The target is ribosome hibernation promoting factor from Pseudomonadota, and the binder is a nanobody, with residues numbered sequentially along each chain.

Target sequence: MNLNLSGHHLEITPAIREHVVSKLGKIERHFDNMIDVNVILSVEKLKQKAEANVHLSGKTIFVESDDTNLYVAIDNLIEKLDRQIIKHKEKQAARRHDESGNPPAVGQE

Starting nanobody: EVQLVESGGGLVQTGDSLRLSCAASGSDGPFFFMAWFRQAPGKQRELVARVGYGGYTNYADFAKVRFTISRDTAKQTVYLQMSSLRPEDTAVYYCAVIDLSRTYWGQGTQVTVSS

Co-folded model of the target and the binder:
């Protein structure tokens, strides 16, 4: 599993990084089946945007959120992502997926 | 610059226990995942266990019953308690950590289990 945080026209400060790590930690139980997680934070004039592109086995999830406050945009982004992952897992449960663990997260393709 | 130092490996007998430690230094933290991998001669490196920032753990099937991973986030340290060791557990054990940019690897610690 690859996990990446980047900024466009925005410096990723230690405070921003810690906030993202903390919020992702609240949904980390979902990461067993994730291949790639890419989070992009950006600023354009007065608009602050958070985007996530998450690659699961057989599906890609995209979510985004805007706010005048970057931390609010991040919080809303994580909430949307959590809902989308749950929705995906409910569809997979209907197919009776029988998986015992994913390949290692560190060094994963 | 992040550096990982593993300790606690050694030569033990079948049925023994060992506790591995890995301390991260030079860190700007926080690390999202901390993990243990192992590699036996002639085999691919494989995940043993990982633990997330929020404490969620994940284990390989062979480790689920006999091994326990834990972390002390304040000390930037991850542990692996290994019980009921078998000769097939003989490998170099590697510590790994992920911050939202890259994976850092330790040099490894040898665990040898004699029959």

Every gain, loss or null effect described here is a computational estimate, not a measurement.

The first step combined the mutations Gly54→Ser/Ile98→Tyr/Leu100→Gly. With this variant, binding was predicted to fall far below that of the starting design, which stayed as the parent. In the parent, Leu100 sat against the target's Leu3, Leu5, Val20 and Val21 and paired backbone to backbone with Leu5, while the backbone of Gly54 hydrogen-bonded to Glu28. Ile98 had no steady contact. The variant's own contacts could not be placed reliably, but glycine at 100 has no side chain to cover that nonpolar patch, which may have contributed.

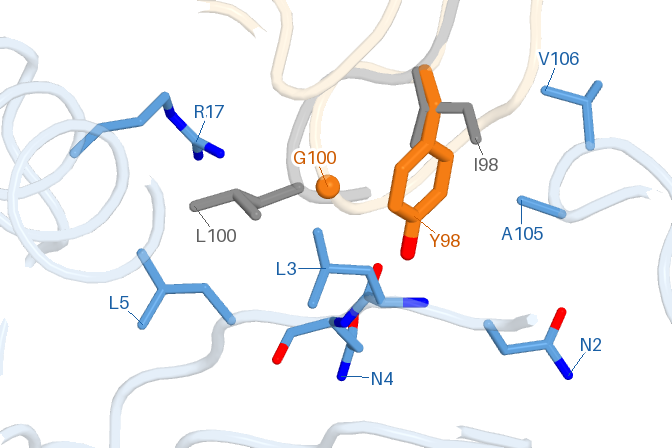
Close-up of Leu100→Gly and Ile98→Tyr near target residues Leu3, Leu5 and Arg17, with the old side chains gray, the new ones orange and the target blue. The close-ups each come from a single predicted structure, whose polar contacts are dashed; a bond that most other predictions lack is treated as absent in the text.

Next came Phe33→Met/Leu100→Glu. Predicted binding worsened sharply, and the parent was kept. Phe33 had rested on the target's Met1 and Phe31, and Leu100 on its nonpolar patch. No trustworthy pose emerged for the variant. A likely contributor is the negative charge of Glu100, which would be poorly matched to leucines and valines.

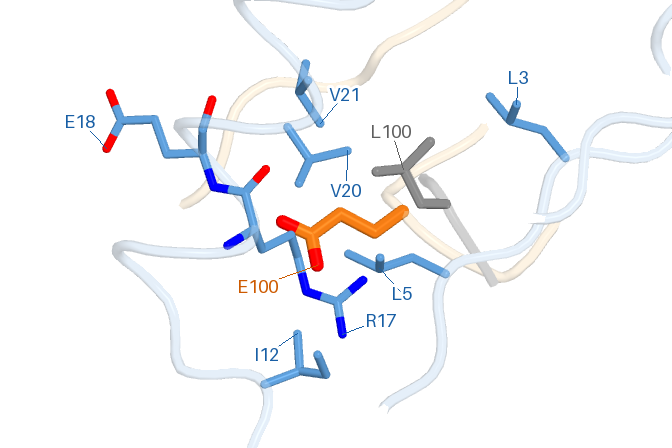
Close-up of Leu100→Glu near target residues Leu3, Leu5, Val20 and Val21.

The following step introduced Gly54→Asp/Tyr56→Gly/Ile98→Leu. The effect on predicted binding was strongly detrimental, so none of the three was carried forward. Tyr56 had lain against the target's Glu28, Arg29 and Asp32, with a hydrogen bond to Asp32 and a backbone one to Glu28. The new contacts were not resolved with confidence. Glycine removes the whole tyrosine side chain, and that loss probably mattered, although the other two mutations cannot be excluded.

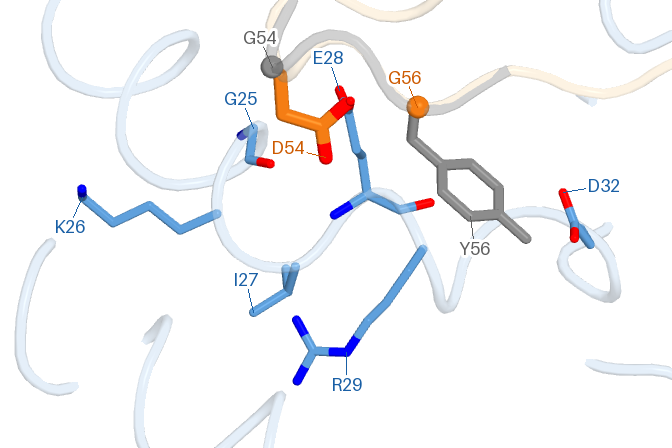
Close-up of Tyr56→Gly and Gly54→Asp near target residues Glu28, Arg29 and Asp32.

Then Pro30→Leu/Gly54→Ala was tried. The predicted consequence was stronger binding, and this variant became the parent. Pro30 had touched the target's Glu18 and Val21; Leu30 kept both and added Arg17. Ala54 kept the backbone hydrogen bond to Glu28 and gained contact with Gly25, while the unchanged Phe32 now also reached Glu28. The extra nonpolar surface may have helped, but the two mutations were not separated.

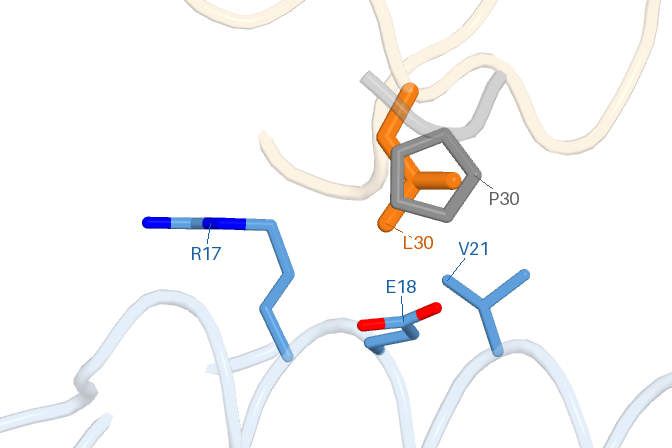
Close-up of Pro30→Leu near target residues Arg17, Glu18 and Val21.

On that parent, the next step made Phe33→Asn/Tyr56→Asp. Set against the parent, the variant was predicted to bind much more weakly, and it was dropped. Phe33 had covered the target's Met1 and Phe31, and Tyr56 had covered Glu28 and Arg29. No dependable pose was available for the replacements. Both mutations traded an aromatic ring for a smaller polar side chain, a plausible reason for the loss.

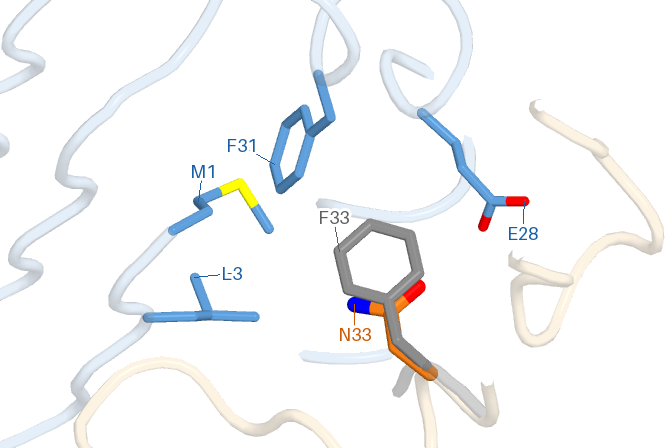
Close-up of Phe33→Asn near target residues Met1, Leu3 and Phe31.

The same two positions were changed again, this time to Phe33→His/Tyr56→Ile. The complex was predicted to be far looser than the parent's, and the parent stood. Where the new side chains settled was uncertain. Isoleucine is nonpolar but not aromatic, and its side chain cannot hydrogen-bond, so it may be a poor stand-in for tyrosine beside the charged Glu28 and Arg29.

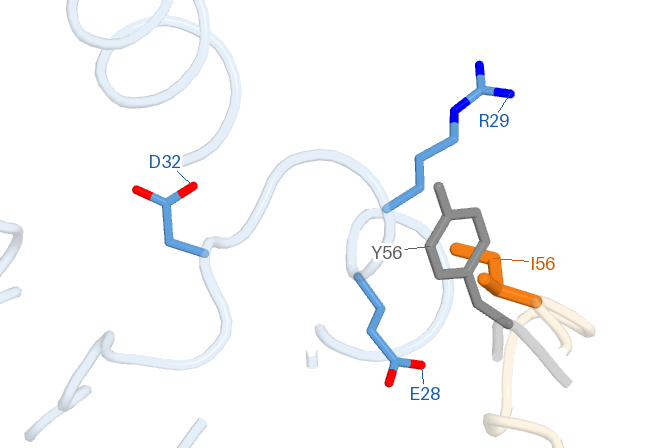
Close-up of Tyr56→Ile near target residues Glu28, Arg29 and Asp32.

Another step paired Phe32→Trp/Gly52→Pro. Binding was expected to decrease greatly relative to the parent, which was retained. Phe32 had been surrounded by the target's Leu3, Val21, Leu24, Gly25, Glu28 and Phe31, and the backbone of Gly52 had hydrogen-bonded to Glu28. The variant's contacts remained unclear. Tryptophan is larger than phenylalanine and may not have fitted so enclosed a site, though Pro52 could equally be responsible.

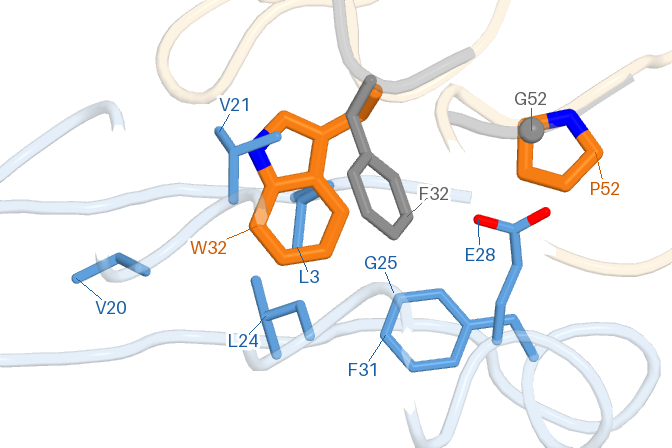
Close-up of Phe32→Trp and Gly52→Pro near target residues Leu3, Val21, Leu24 and Glu28.

Leu30→Gly/Leu100→Glu followed. Predicted binding again worsened by a wide margin, leaving the parent in place. Leu30 had contacted the target's Arg17, Glu18 and Val21, and Leu100 had kept its place on Leu3, Leu5, Val20 and Val21. The model offered no firm picture of the new interface. As before, a charged glutamate against that nonpolar patch is a reasonable suspect, with the side chain lost at 30 a possible second factor.

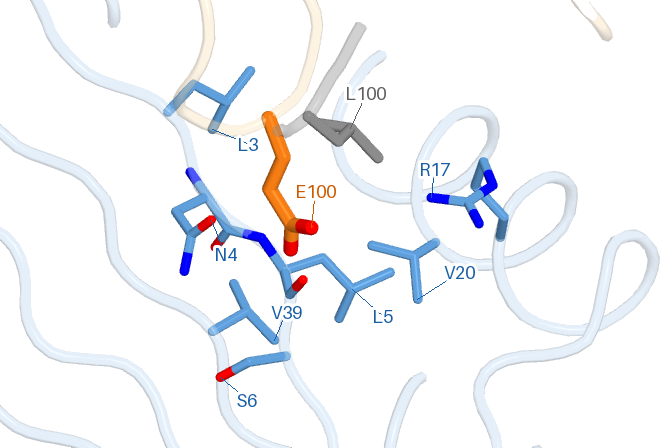
Close-up of Leu100→Glu near target residues Leu3, Leu5, Arg17 and Val20.

The next variant carried Leu30→Met/Phe33→Met/Leu100→Tyr. Its predicted effect on binding was strongly unfavorable, and the parent was unchanged. All three parent side chains had made nonpolar contacts: Leu30 with Val21, Phe33 with Met1 and Phe31, and Leu100 with its leucines and valines. The replacements could not be positioned confidently. Tyrosine is bulkier and more polar than leucine, which may have suited position 100 badly.

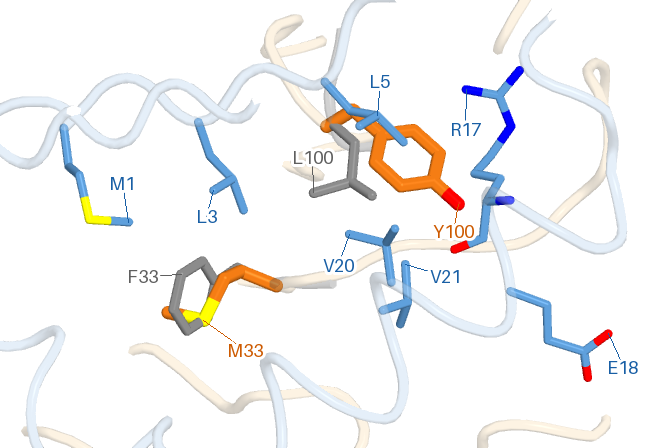
Close-up of Leu100→Tyr and Phe33→Met near target residues Met1, Leu3, Leu5 and Val21.

Asp28→Glu/Tyr56→Gly came next. The predicted consequence was much weaker binding, and neither mutation was kept. Asp28 had formed a salt bridge with the target's Arg17, while Tyr56 had lain on Glu28 and Arg29. The resulting contacts were too uncertain to read. Since glutamate preserves the negative charge at 28, the missing tyrosine side chain is the likelier cause, but this was not isolated.

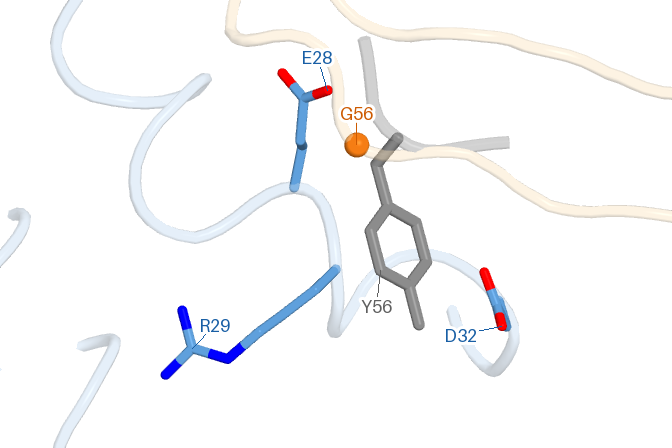
Close-up of Tyr56→Gly near target residues Glu28, Arg29 and Asp32.

The following step tested Leu30→Pro/Phe32→Val. Compared with the parent, this variant was predicted to bind more tightly, and it became the new parent, with Pro30 restored and Ala54 still present. Pro30 kept contact with the target's Arg17, Glu18 and Val21. Val32 held only Leu3 and Val21, giving up Leu24, Gly25, Glu28 and Phe31. Gly55 lost its backbone hydrogen bond to Glu28, and Leu100 lost Leu3. With fewer contacts overall, the interface does not explain the improvement.

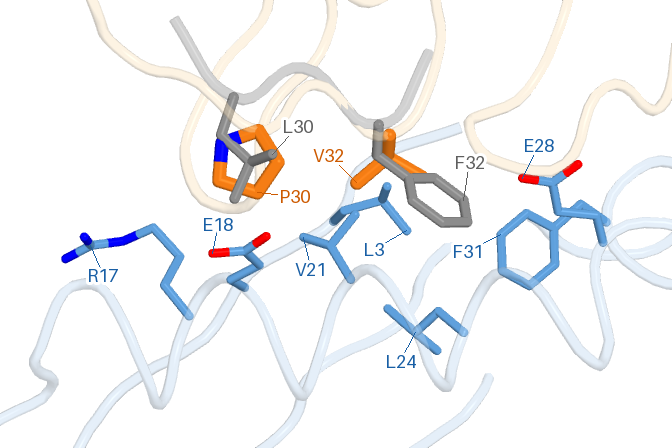
Close-up of Phe32→Val and Leu30→Pro near target residues Arg17, Val21, Leu24 and Phe31.

From this parent, Phe33→Trp/Tyr56→His was made. The complex was predicted to be much looser than the parent's, so both changes were discarded. Trp33 still covered the target's Met1 and Phe31. His56 kept Glu28 and Arg29 but lost the hydrogen bond to Asp32 that Tyr56 had made, while Leu100 gained Arg17. That one lost bond may have contributed, yet it seems too little to account for so large a drop.

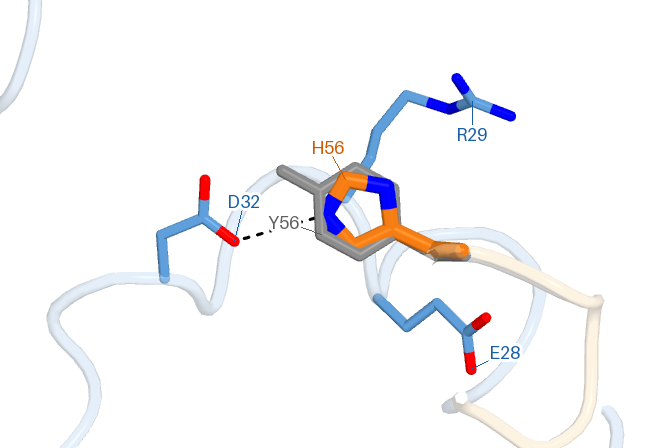
Close-up of Tyr56→His near target residues Glu28, Arg29 and Asp32.

Another triple change was Phe33→Met/Gly52→Arg/Tyr53→Ser. Binding was expected to fall far below the parent's, and the parent remained. Tyr53 had rested on the target's Val21 and Ser22, with a backbone hydrogen bond to Glu28; Gly52 had only grazed Glu28. The variant's arrangement was not reliably predicted. Serine is too small to cover the surface tyrosine did, which may be part of the reason.

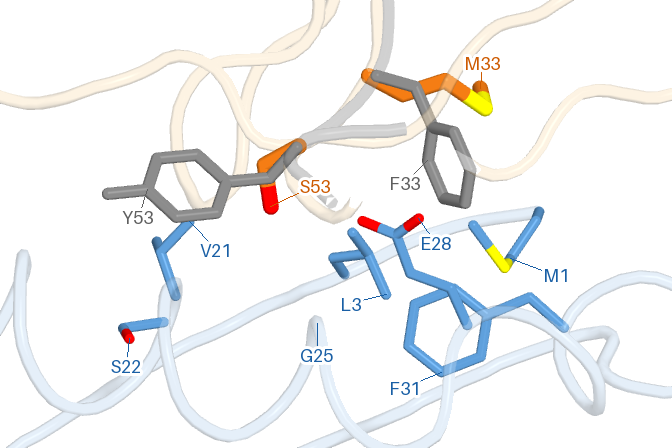
Close-up of Tyr53→Ser and Phe33→Met near target residues Met1, Val21, Ser22 and Phe31.

Arg50→Ala/Tyr56→Lys was the next pair. Predicted binding worsened severely, and the parent was kept. Arg50 had formed a salt bridge with the target's Asp32, and Tyr56 had hydrogen-bonded to the same residue while covering Glu28 and Arg29. The new contacts could not be trusted. Lysine could in principle attract the nearby acids, but it lacks tyrosine's aromatic ring and places a positive charge near Arg29, a possible penalty.

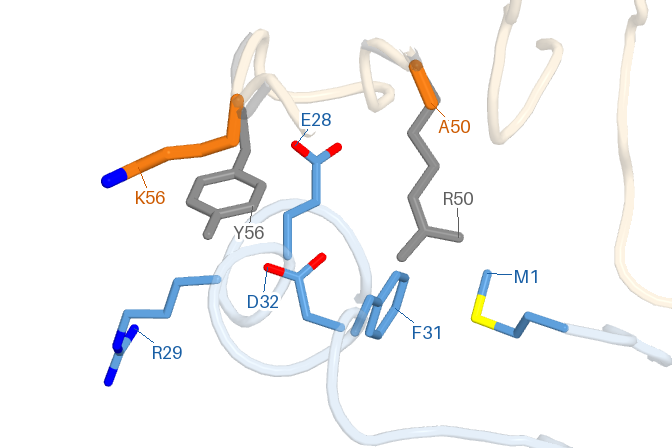
Close-up of Tyr56→Lys and Arg50→Ala near target residues Glu28, Arg29 and Asp32.

Two phenylalanines were then introduced as Ala54→Phe/Tyr56→Phe. The effect on predicted binding was heavily detrimental, and Ala54 and Tyr56 stayed. Phe54 actually touched more of the target, reaching Ser22, Gly25 and Lys26 and keeping the backbone hydrogen bond to Glu28. Phe56 lost only the hydrogen bond to Asp32. Phe33 and Ile98 each gained Leu3. The contacts therefore do not explain the size of the loss.

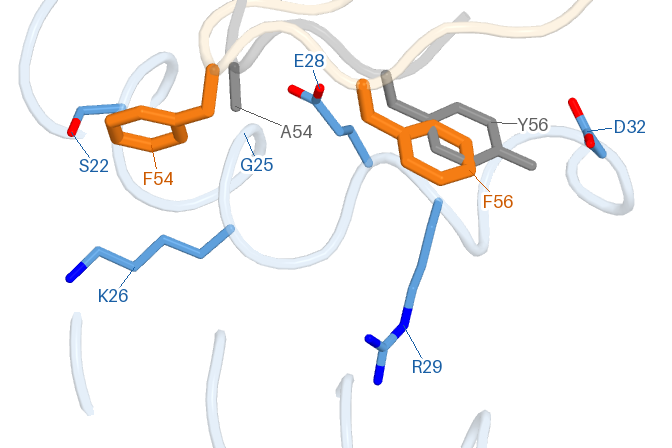
Close-up of Ala54→Phe and Tyr56→Phe near target residues Ser22, Lys26, Glu28 and Asp32.

Gly52→Ile/Leu100→Val came after that. The predicted consequence was much weaker binding, with no change of parent. Gly52 had sat at the edge of Glu28, and Leu100 had covered the target's Leu5, Val20 and Val21. No secure pose was found for either replacement. Valine stays nonpolar but is shorter than leucine, so it may have filled the patch less well; the bulk added at 52 is another candidate.

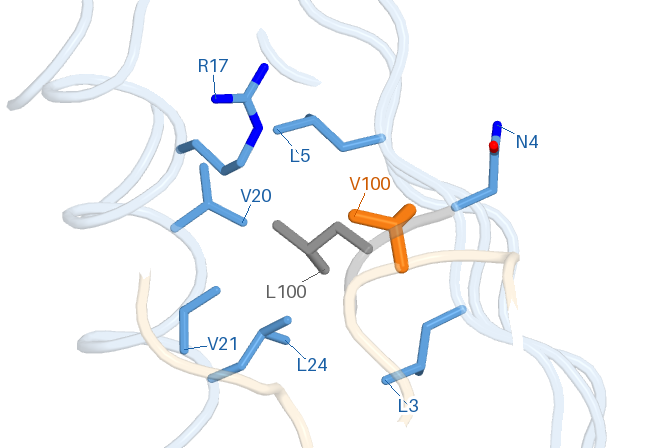
Close-up of Leu100→Val near target residues Leu3, Leu5, Val20 and Val21.

The next step combined Gly52→Ala/Tyr56→Val/Asn58→Asp. Against the parent, the variant was predicted to bind far more weakly, and it was set aside. Asn58 had hydrogen-bonded to the target's Asp32, as had Tyr56. The replacement contacts were left unresolved. Asp58 would bring a second negative charge close to Asp32, and repulsion between them is a plausible contributor.

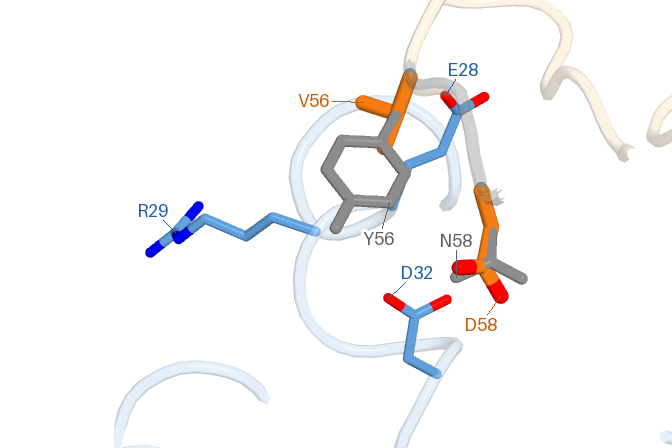
Close-up of Tyr56→Val and Asn58→Asp near target residues Glu28, Arg29 and Asp32.

Val32→Phe/Asn58→Lys/Ile98→Tyr was tried next. The complex was predicted to be tighter than the parent's, and all three mutations were carried forward. The binder shifted on the target. Phe32 regained Leu24, Gly25, Glu28 and Phe31, and the side chain of Tyr98 hydrogen-bonded to the backbone of Leu3 and lay against it. The backbone of Asp99 gained a hydrogen bond to Arg17. Lys58 had no steady contact, and Arg50 lost its salt bridge with Asp32. The added aromatic contacts may have outweighed these losses, but no single mutation can be credited.

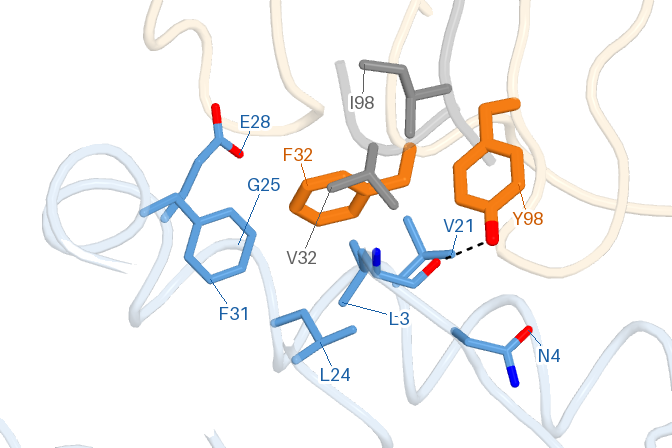
Close-up of Val32→Phe and Ile98→Tyr near target residues Leu3, Val21, Leu24 and Phe31.

On this parent, Phe33→Tyr/Leu100→Ile was made. Binding was expected to drop steeply, and the parent was retained. Tyr33 kept the target's Met1 but lost Leu3 and Phe31. Ile100 kept Leu3, Leu5 and Val21 but lost Leu24 and the backbone pairing with Leu5, and Ser101 lost its hydrogen bond to Leu5's backbone. The poorer nonpolar contact is a likely factor.

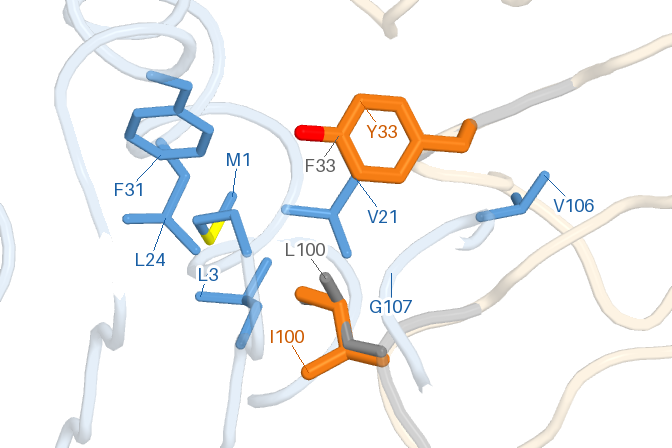
Close-up of Leu100→Ile and Phe33→Tyr near target residues Met1, Leu3, Leu24 and Phe31, with the old binder laid onto the new pose.

The overall best was the variant that brought in Phe32, Lys58 and Tyr98. It differs from the starting nanobody by Gly54→Ala/Asn58→Lys/Ile98→Tyr and is predicted to bind far better, through an interface modelled with moderate confidence.

Final nanobody: EVQLVESGGGLVQTGDSLRLSCAASGSDGPFFFMAWFRQAPGKQRELVARVGYAGYTKYADFAKVRFTISRDTAKQTVYLQMSSLRPEDTAVYYCAVYDLSRTYWGQGTQVTVSS

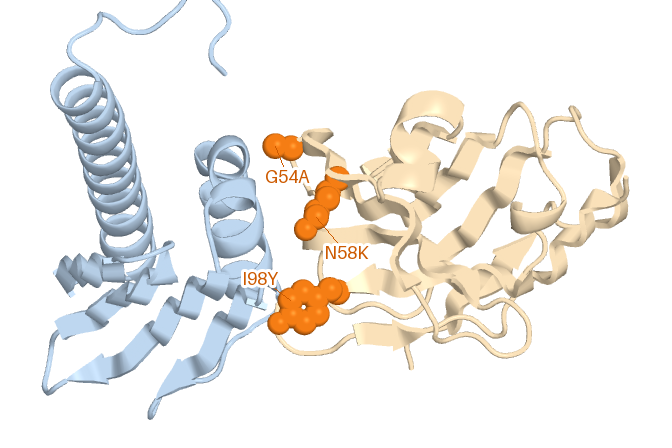
The whole final complex, with the target pale blue, the binder pale orange and the side chains that differ from the start shown as orange spheres.

Taken together, the predictions favor a binder that covers the target's nonpolar surface around Leu3, Leu5, Val21, Leu24 and Phe31 while hydrogen-bonding to Glu28 through its backbone. Position 100 favors leucine: glycine, glutamate, tyrosine, valine and isoleucine all appeared in losing variants, and a charge there looks especially unwise. Position 33 favors phenylalanine, and position 56 tyrosine, since every substitute tried at either was in a variant that lost. Position 32 wants a nonpolar side chain; phenylalanine makes the broader contact, though valine was also tolerated, whereas tryptophan came with a loss. Position 52 is best left as glycine and 54 as alanine. Tyrosine at 98 looks useful beside Leu3 when Leu100 is intact. Near Asp32, added negative charge is best avoided, while Lys58 is acceptable without visibly contributing. Because every step changed at least two residues, these preferences are patterns across combinations, not proven effects of single side chains.